# Side-chain swaps in a minibinder against Cas2

The target is the CRISPR-associated endoribonuclease Cas2 from Actinomycetota.

Target sequence: MRTRYLLCYDVRDASRLRRTAKVAETWGYRLQYSIFICDLSAMERAWLERSLREVLDLGADYAVLVDLGPPGRSSAGRITWVSGSARLPAPGEATVV

Starting binder sequence: MEELLKLLKEELEKNKNEYAVITLQAAIVFVENGQVRSPKAIKALSEFLELVKKIREEFGDKVTDEENKKIGKAFMRLLKEIANQ

Backbone model:
């Protein structure tokens, strides 16, 4: 039903930073300035990703959602980067090391 | 890296500080998905883990917001190194 995500972002512009924080506050609670816990359904996660892409400068900023599994337990294998022109590979998707 | 992953999981089992647990969980996800590759990222991961262990050992159940800020800073430094690989 709901999955716990850690949302982390690095935003270079004060206006975009404020707007990013407002988006994050809609969906989760702040642990520290740019680190949030968001408990989301699949639909809500899709809305959050879309909202972040609308406020971030994808060439300068980044955000990542880390799937921590159901609230109160760890979950491996699910990281979603929201980054700019040099998008980092999604965890487990395109990275071979 | 297998050694660092083992140590991260051991610390996760011992730690009762919610903030440390959350950031340890995220660090483990990055390691298990092969995202910690560069020497700088490995160093940042090691420093993060060492800080989390030290804070648990020194403060126990009396961890303050100031100590959690230090954990967060170390975690964000790790994330920066991962992003810059």
């Amino acid at each position: 039903m709901r999955t716990r995500y850690l949302l982390c972002y690095d935003v270079r512009d004060a206006s975009r930073l404020r707007r990013t924080a407002k988006v994050a506050e809609t969906w989760g609670y702040r642990l520290q300035y740019s680190i949030f816990i968001c408990d989301l359904s699949a639909m809500e996660r899709a809305w959050l990703e879309r909202s972040l892409r609308e406020v971030l400068d994808l060439g300068a900023d980044y955000a990542v959602l880390v799937d921590l599994g159901p609230p109160g337990r760890s979950s491996a294998g699910r990281i979603t980067w929201v980054s700019g022109s040099a998008r980092l590979p999604a965890p487990g998707e395109a990275t071979v090391v | 890296m297998e050694e660092l992953l083992k140590l991260l999981k051991e610390e996760l089992e011992k730690n009762k500080n919610e903030y440390a647990v959350i950031t340890l969980q995220a660090a483990i996800v990055f390691v298990e998905n092969g995202q910690v590759r560069s020497p700088k990222a490995i160093k940042a991961l090691s420093e993060f883990l060492e800080l989390v262990k030290k804070i648990r050992e020194e403060f126990g159940d009396k961890v303050t917001d100031e100590e959690n800020k230090k954990i967060g800073k170390a975690f964000m430094r790790l994330l920066k190194e991962i992003a810059n690989q």

All structures here, and all verdicts on whether binding rises, falls or holds steady, are computed rather than measured.

## Binder helices facing the target's strands

Problem: Is the A26R mutant predicted to be a stronger or weaker binder than the starting sequence?

Solution: Far weaker, by prediction. Ala26, in the binder's helix 2, only grazes target Leu6, Val66 and Leu68, and with arginine there no reliable bound arrangement emerges. A long side chain probably cannot fit against this nonpolar patch. The starting design remains the parent sequence, the best so far, on which the next swap is made.

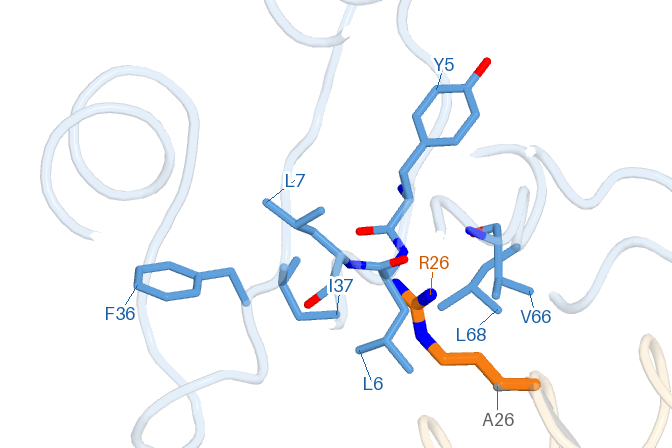
A26R laid onto the parent's pose, with the old side chain gray, the new one orange, and target residues including Leu6, Val66 and Leu68 blue. Here and below, any dashes link polar atoms that lie close in one sampled model; the text goes by what most predictions agree on, which may be fewer bonds.

Problem: Would you expect F30Y to loosen this binder's hold on the target?

Solution: Yes, the predicted hold loosens greatly. Binder Phe30, in helix 2, rests against target Val64, Val66, Ile79 and Trp81, whereas the mutant cannot be placed with confidence. Tyrosine adds only a hydroxyl, which suggests that this greasy site lacks the room or the hydrogen-bond partner for one. Phe30 stays.

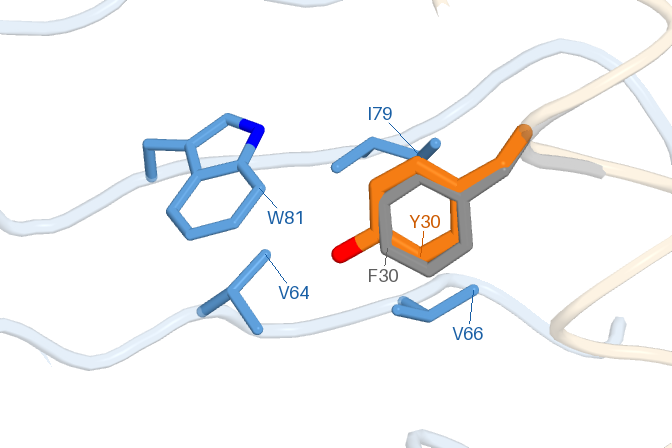
F30Y laid onto the parent's pose, beside target Val64, Val66, Ile79 and Trp81.

Problem: Does the L79H mutant gain or lose predicted affinity compared with the parent sequence?

Solution: It loses a great deal of predicted affinity. Leu79, in the binder's helix 4, sits against target Cys8, and the histidine version yields no trustworthy complex. A polar ring is likely a poor substitute for leucine's nonpolar branches on this strand. The swap is dropped.

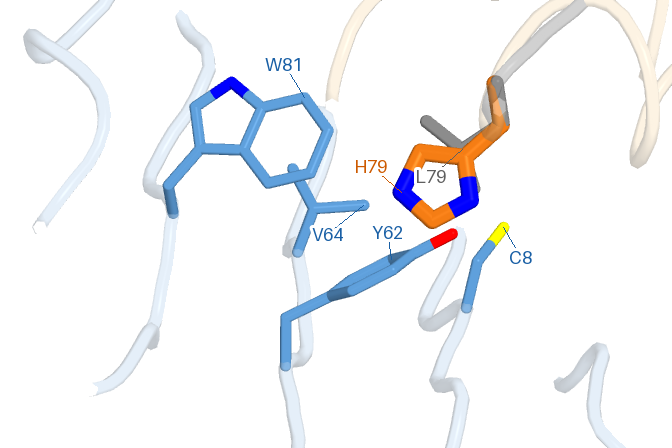
L79H laid onto the parent's pose, near target Cys8, Tyr62, Val64 and Trp81.

## Helix 2 near target Leu6 and Leu31

Problem: Would Y19M strengthen the binder's modelled grip on the target?

Solution: Yes, it strengthens predicted binding. Methionine at binder position 19 lies against target Leu31 and Gln32, just as tyrosine does. Nearby, binder Glu18 gains a hydrogen bond to target Tyr29 and contact with target Leu31, and binder Ile22 reaches target Leu6. A backbone hydrogen bond between binder Asn68 and target Gln32 is lost. The slimmer, more flexible methionine may let its neighbours settle closer. Y19M joins the parent sequence.

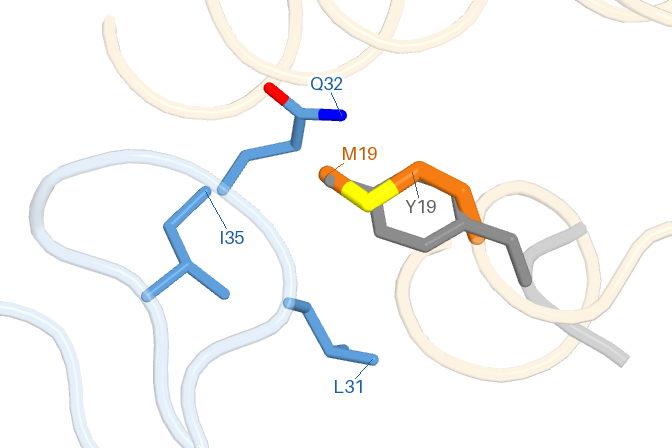
Y19M beside target Leu31, Gln32 and Ile35.

Problem: What is the call on T23L: keep, cut, or indifferent?

Solution: Indifferent; predicted binding is flat. Binder Thr23 has no consistent partner on the target, while leucine reaches target Leu6. However, binder Ile22 loses that same residue, and binder Glu18 and Met19 both come away from target Leu31. The new contact seems to be offset by those given up, and Thr23 stays.

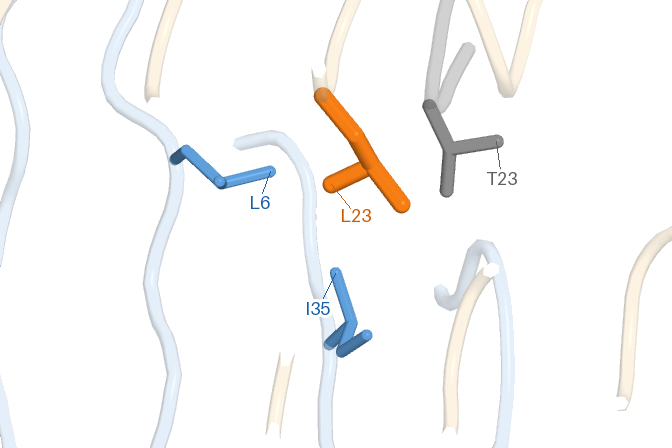
T23L with target Leu6 and Ile35.

Problem: Is the E18Y mutant a stronger or weaker binder than the parent sequence, as computed?

Solution: Neither; it is predicted to be about on par. Tyrosine preserves binder Glu18's contact with target Leu31 but not its hydrogen bond to target Tyr29. Meanwhile, target Gln32 trades a hydrogen bond with binder Asp65 for a backbone one with binder Asn68. The bond to Tyr29 appears replaceable, but with nothing gained overall, Glu18 remains.

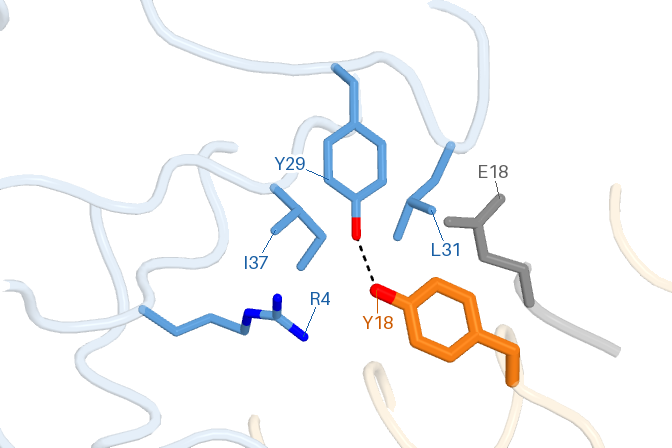
E18Y among target Arg4, Tyr29, Leu31 and Ile37.

Problem: Would you expect A26M to loosen the binder's hold?

Solution: Yes, the modelled hold is far looser. Binder Ala26 lightly touches target Leu6, Val66 and Leu68, and methionine leaves the binder without a dependable placement. Because a nonpolar side chain fares badly here just as arginine does, size is a likelier obstacle than charge alone. Alanine is retained.

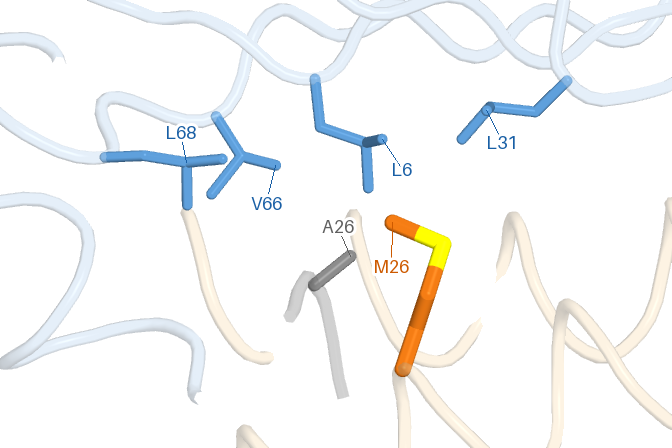
A26M with target Leu6, Leu31, Val66 and Leu68.

## The surfaces around target Trp81, Cys8 and Gln32

Problem: Is the L79G mutant expected to gain or lose affinity relative to the parent sequence?

Solution: It loses predicted affinity. Binder Leu79 covers target Cys8, whereas glycine merely skims target Trp81, and binder Phe30 loses its own contact with that tryptophan. Removing the side chain probably leaves a gap and may make the helix less stable. Taken with the histidine result, this points to a need for nonpolar bulk, and leucine stays.

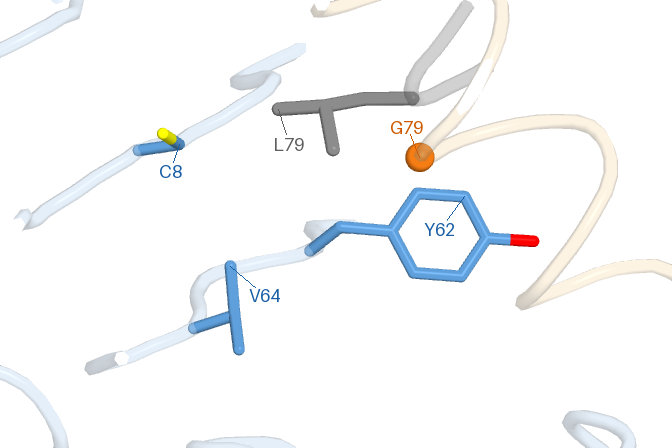
L79G opposite target Cys8, Tyr62 and Val64.

Problem: Would A83K strengthen how the binder grips the target in the model?

Solution: Yes, modelled binding strengthens. Near the end of helix 4, binder Lys83 lies against target Tyr62 and Trp81, the same partners that alanine has. Binder Asn68 gains contact with target Gln32, while binder Val29 loses target Gly77. Lysine's long hydrocarbon stem may cover the aromatic rings more fully while its charged tip stays in water. The parent sequence now carries Y19M/A83K.

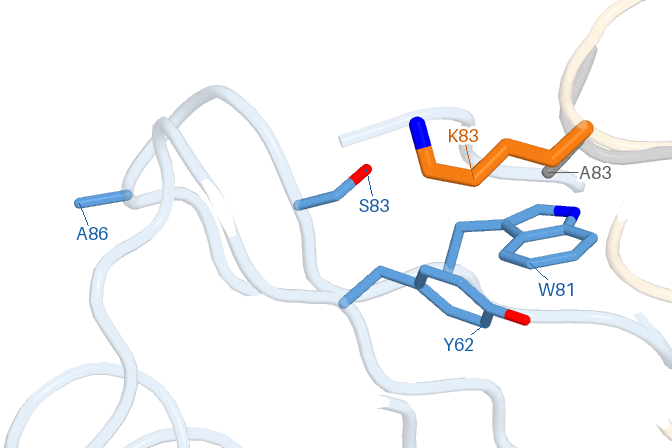
A83K beside target Tyr62, Trp81, Ser83 and Ala86.

Problem: Keep, cut, or indifferent: which is it for V29F?

Solution: Cut; predicted binding worsens sharply. Binder Val29, in helix 2, nestles against target Val66, Arg78 and Ile79, and phenylalanine keeps these and adds target Gly77. Yet binder Phe30 loses target Trp81, and target Ile79 exchanges binder Asn33 for binder Gln35. The larger ring may make its extra contact at the cost of its neighbours' fit.

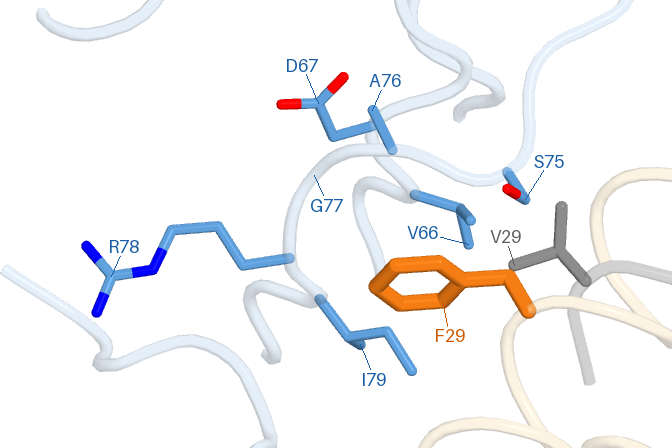
V29F with target residues including Val66, Gly77, Arg78 and Ile79.

Problem: Is the K69D mutant predicted to bind more strongly or more weakly than the parent sequence?

Solution: More weakly, by prediction. In the parent, binder Lys69 of helix 4 leans on target Tyr33, while aspartate makes only glancing contact with target Gln32 and Tyr33. Target Gln32 also loses its hydrogen bond with binder Asp65 and its contact with binder Asn68. The short acidic side chain probably cannot lie along the ring as lysine does. Lys69 stays.

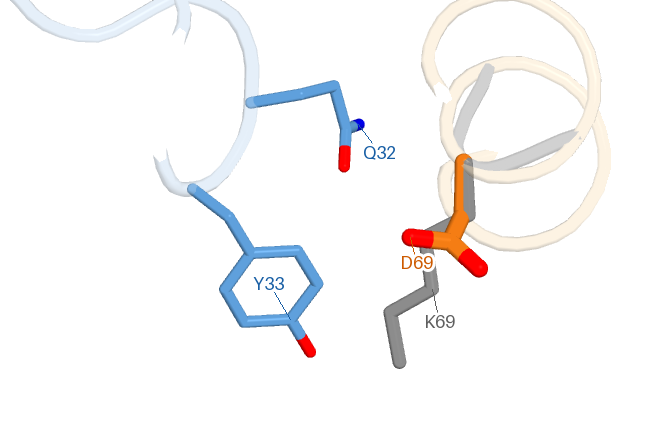
K69D near target Gln32 and Tyr33, with the parent binder laid onto the mutant's pose.

Problem: Would you expect Q35M to slacken the binder's hold on Cas2?

Solution: Yes, the computed hold loosens a great deal. Binder Gln35, in a loop, only brushes target Ile79. Methionine settles against that isoleucine, but binder Phe30 parts from target Trp81. As with V29F, a new nonpolar contact may be disturbing a more valuable one nearby. The swap is discarded.

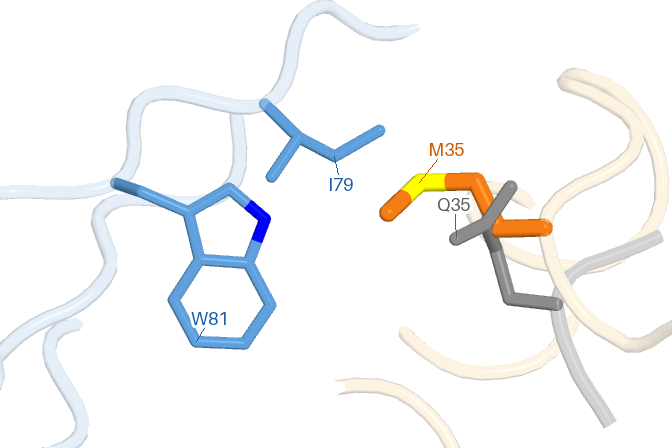
Q35M beside target Ile79 and Trp81.

Problem: Does the M76V mutant gain or lose computed affinity against the parent sequence?

Solution: It loses computed affinity. Binder Met76, in helix 4, presses on target Cys8 and Ile35, which valine scarcely reaches, and binder Phe75 loses target Cys8 as well. Binder Gln25 gains contact with target Leu68, and binder Lys83 a hydrogen bond to target Ser85, without making up the difference. Valine is probably too short for this spot, so methionine remains.

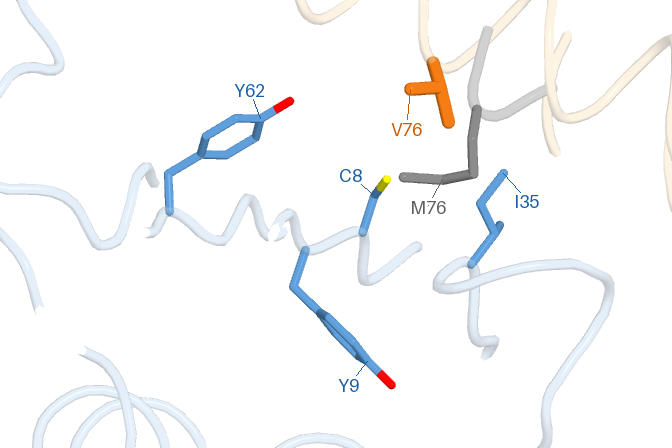
M76V facing target Cys8, Tyr9, Ile35 and Tyr62.

Problem: Would D65L strengthen the binder's predicted grip?

Solution: No, the predicted grip weakens. Binder Asp65, in helix 4, hydrogen-bonds to target Gln32. Leucine's side chain cannot do so and hardly meets the glutamine, which also loses binder Asn68. Elsewhere, binder Gln25 gains a hydrogen bond to the backbone of target Arg73, and binder Val29 meets target Gly77. The net loss suggests that target Gln32 is better served by a polar partner here, and Asp65 stays.

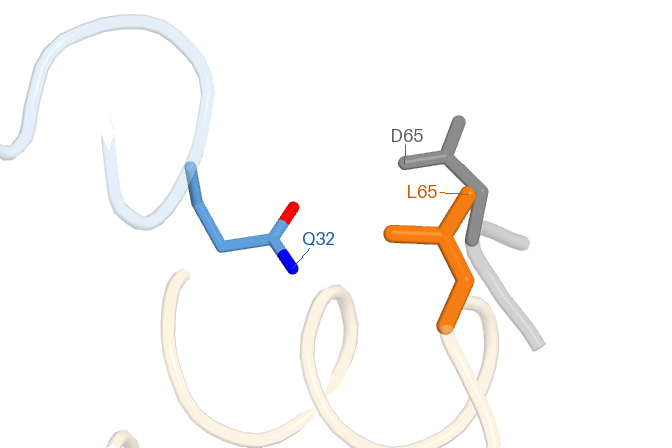
D65L next to target Gln32.

## Helices 2 and 4 near target Tyr62, Val66 and their neighbours

Problem: What is the call on K80Y: keep, cut, or indifferent?

Solution: Keep; predicted binding improves. At binder position 80, in helix 4, lysine and tyrosine alike make only faint contact with target Tyr62, and no contacts change elsewhere. The contacts do not explain the gain. The parent sequence becomes Y19M/K80Y/A83K.

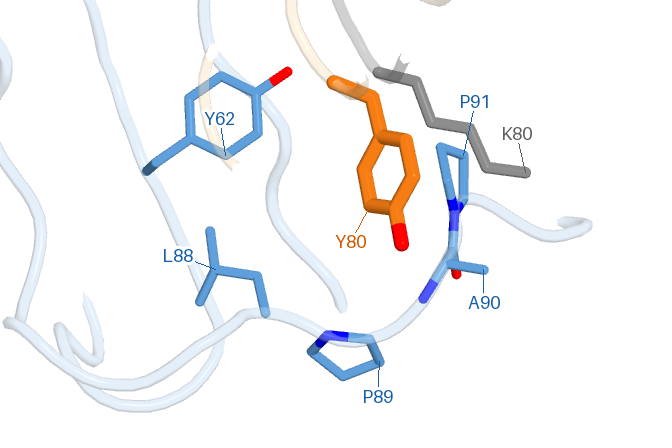
K80Y with target Tyr62, Leu88, Pro89, Ala90 and Pro91.

Problem: Is the A26E mutant expected to be a stronger or weaker binder than the parent sequence?

Solution: Far weaker, as modelled. Binder Ala26 sits just within reach of target Leu6, Val66 and Leu68, and glutamate produces no convincing complex. Positive, neutral and negative replacements have now all fared very badly. Each is larger than alanine, so lack of space is the simplest inference. Ala26 stays.

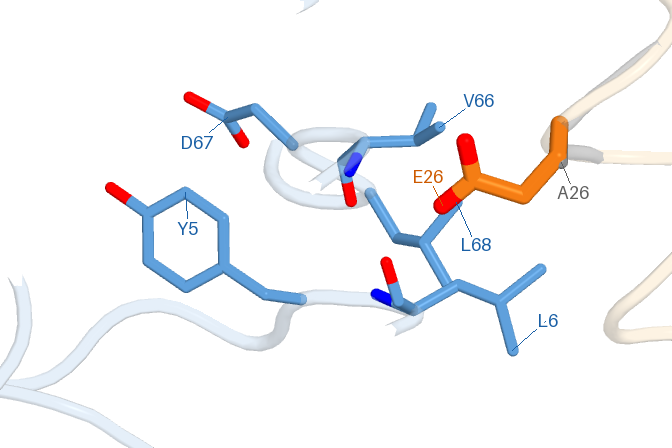
A26E laid onto the parent's pose, near target Tyr5, Leu6, Val66, Asp67 and Leu68.

Problem: Would you expect I22P to loosen this binder's hold?

Solution: No, the predicted hold is essentially unchanged. Binder Ile22 contacts target Leu6, Leu31, Ile37 and Leu68, of which proline retains Leu31 and Ile37. Binder Glu18 also loses its hydrogen bond to target Tyr29 and its contact with target Leu31. Proline often disrupts helices, and the contacts do not account for its being tolerated here. The parent sequence keeps isoleucine.

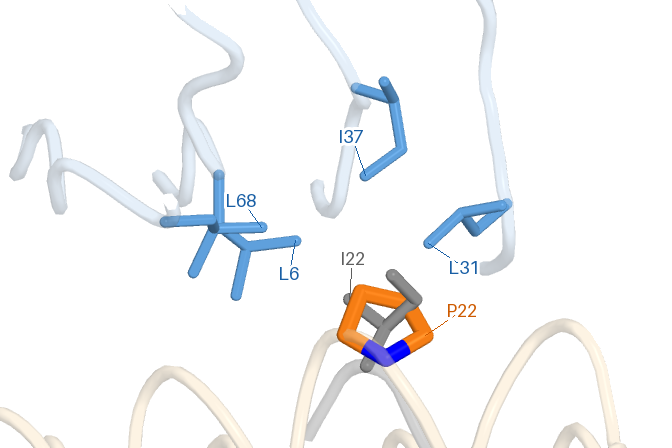
I22P among target Leu6, Leu31, Ile37 and Leu68.

Problem: With K80Y now in the parent sequence, does the V29F mutant gain or lose predicted affinity?

Solution: It again loses much predicted affinity. Binder Val29 touches target Val66, Arg78 and Ile79, but this time phenylalanine keeps only Val66, and the binder moves on the target. Binder Phe30 once more loses target Trp81. The repeat suggests that the ring is too bulky for this position, and valine stays.

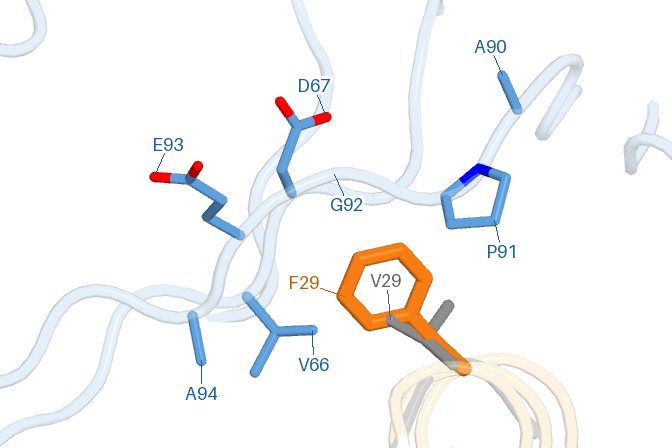
V29F with the parent binder laid onto the mutant's pose, showing target Val66, Asp67 and Ala90 through Ala94.

Problem: Would I82F strengthen the binder's modelled grip on Cas2?

Solution: No, predicted binding stays roughly where it is. Binder Ile82, in helix 4, grazes target Trp81, and phenylalanine finds no lasting partner on the target. Binder Leu79 gains target Trp81, and binder Tyr80 and Asn84 gain target Leu88, to no net benefit. Position 82 seems peripheral, and the swap is not carried forward.

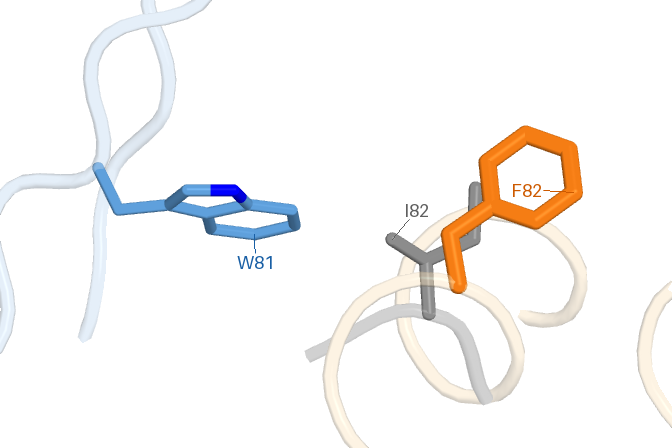
I82F beside target Trp81.

## What Cas2 wants from a binder

The best design overall is Y19M/K80Y/A83K. It is predicted to bind far better than the starting sequence, and its interface is modelled with confidence.

Final binder sequence: MEELLKLLKEELEKNKNEMAVITLQAAIVFVENGQVRSPKAIKALSEFLELVKKIREEFGDKVTDEENKKIGKAFMRLLYEIKNQ

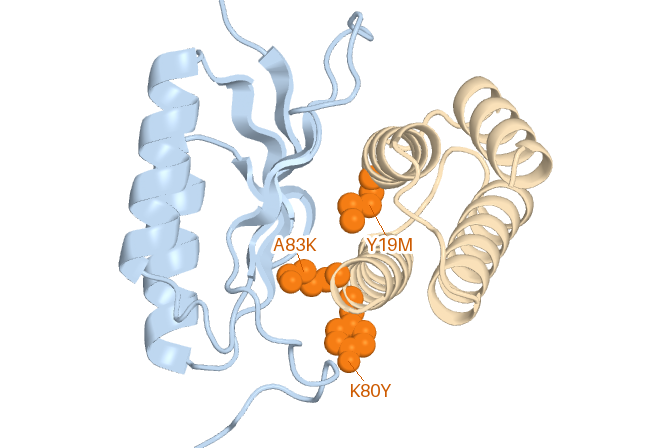
The whole final complex, with the target pale blue, the binder pale orange and the side chains changed by Y19M/K80Y/A83K as orange spheres.

The predictions favor two helices laying closely fitted nonpolar side chains across the target's strands. On the binder's helix 2, they favor flexible Met19 over tyrosine against target Leu31, Gln32 and Ile35, and tiny Ala26 opposite target Leu6, Val66 and Leu68. Compact binder Val29 suits target Val66, Arg78 and Ile79, while the plain aromatic ring of binder Phe30 suits target Val66, Ile79 and Trp81.

On helix 4, they favor nonpolar side chains with enough reach, binder Met76 and Leu79, which join binder Phe75 around target Cys8. At the edges, they favor a hydrogen-bonding partner for target Gln32, supplied by binder Asp65, and long lysines against aromatic rings. Binder Lys69 lies on target Tyr33, and in the final model binder Lys83 lies on target Trp81 and hydrogen-bonds to target Ser83. Tyrosine is preferred to lysine at binder position 80 for reasons that remain unclear, and binder positions 18, 22, 23 and 82 each tolerate the one swap tried.

The predictions argue against enlarging binder Ala26 or Val29, adding a hydroxyl to Phe30, shortening Met76, replacing Leu79 with histidine or glycine, and giving up Asp65 or Lys69. They also disfavor methionine at binder position 35, despite its added contact. Every mutant seen to lose the contact between binder Phe30 and target Trp81 is predicted to bind more weakly, so that pairing appears worth protecting.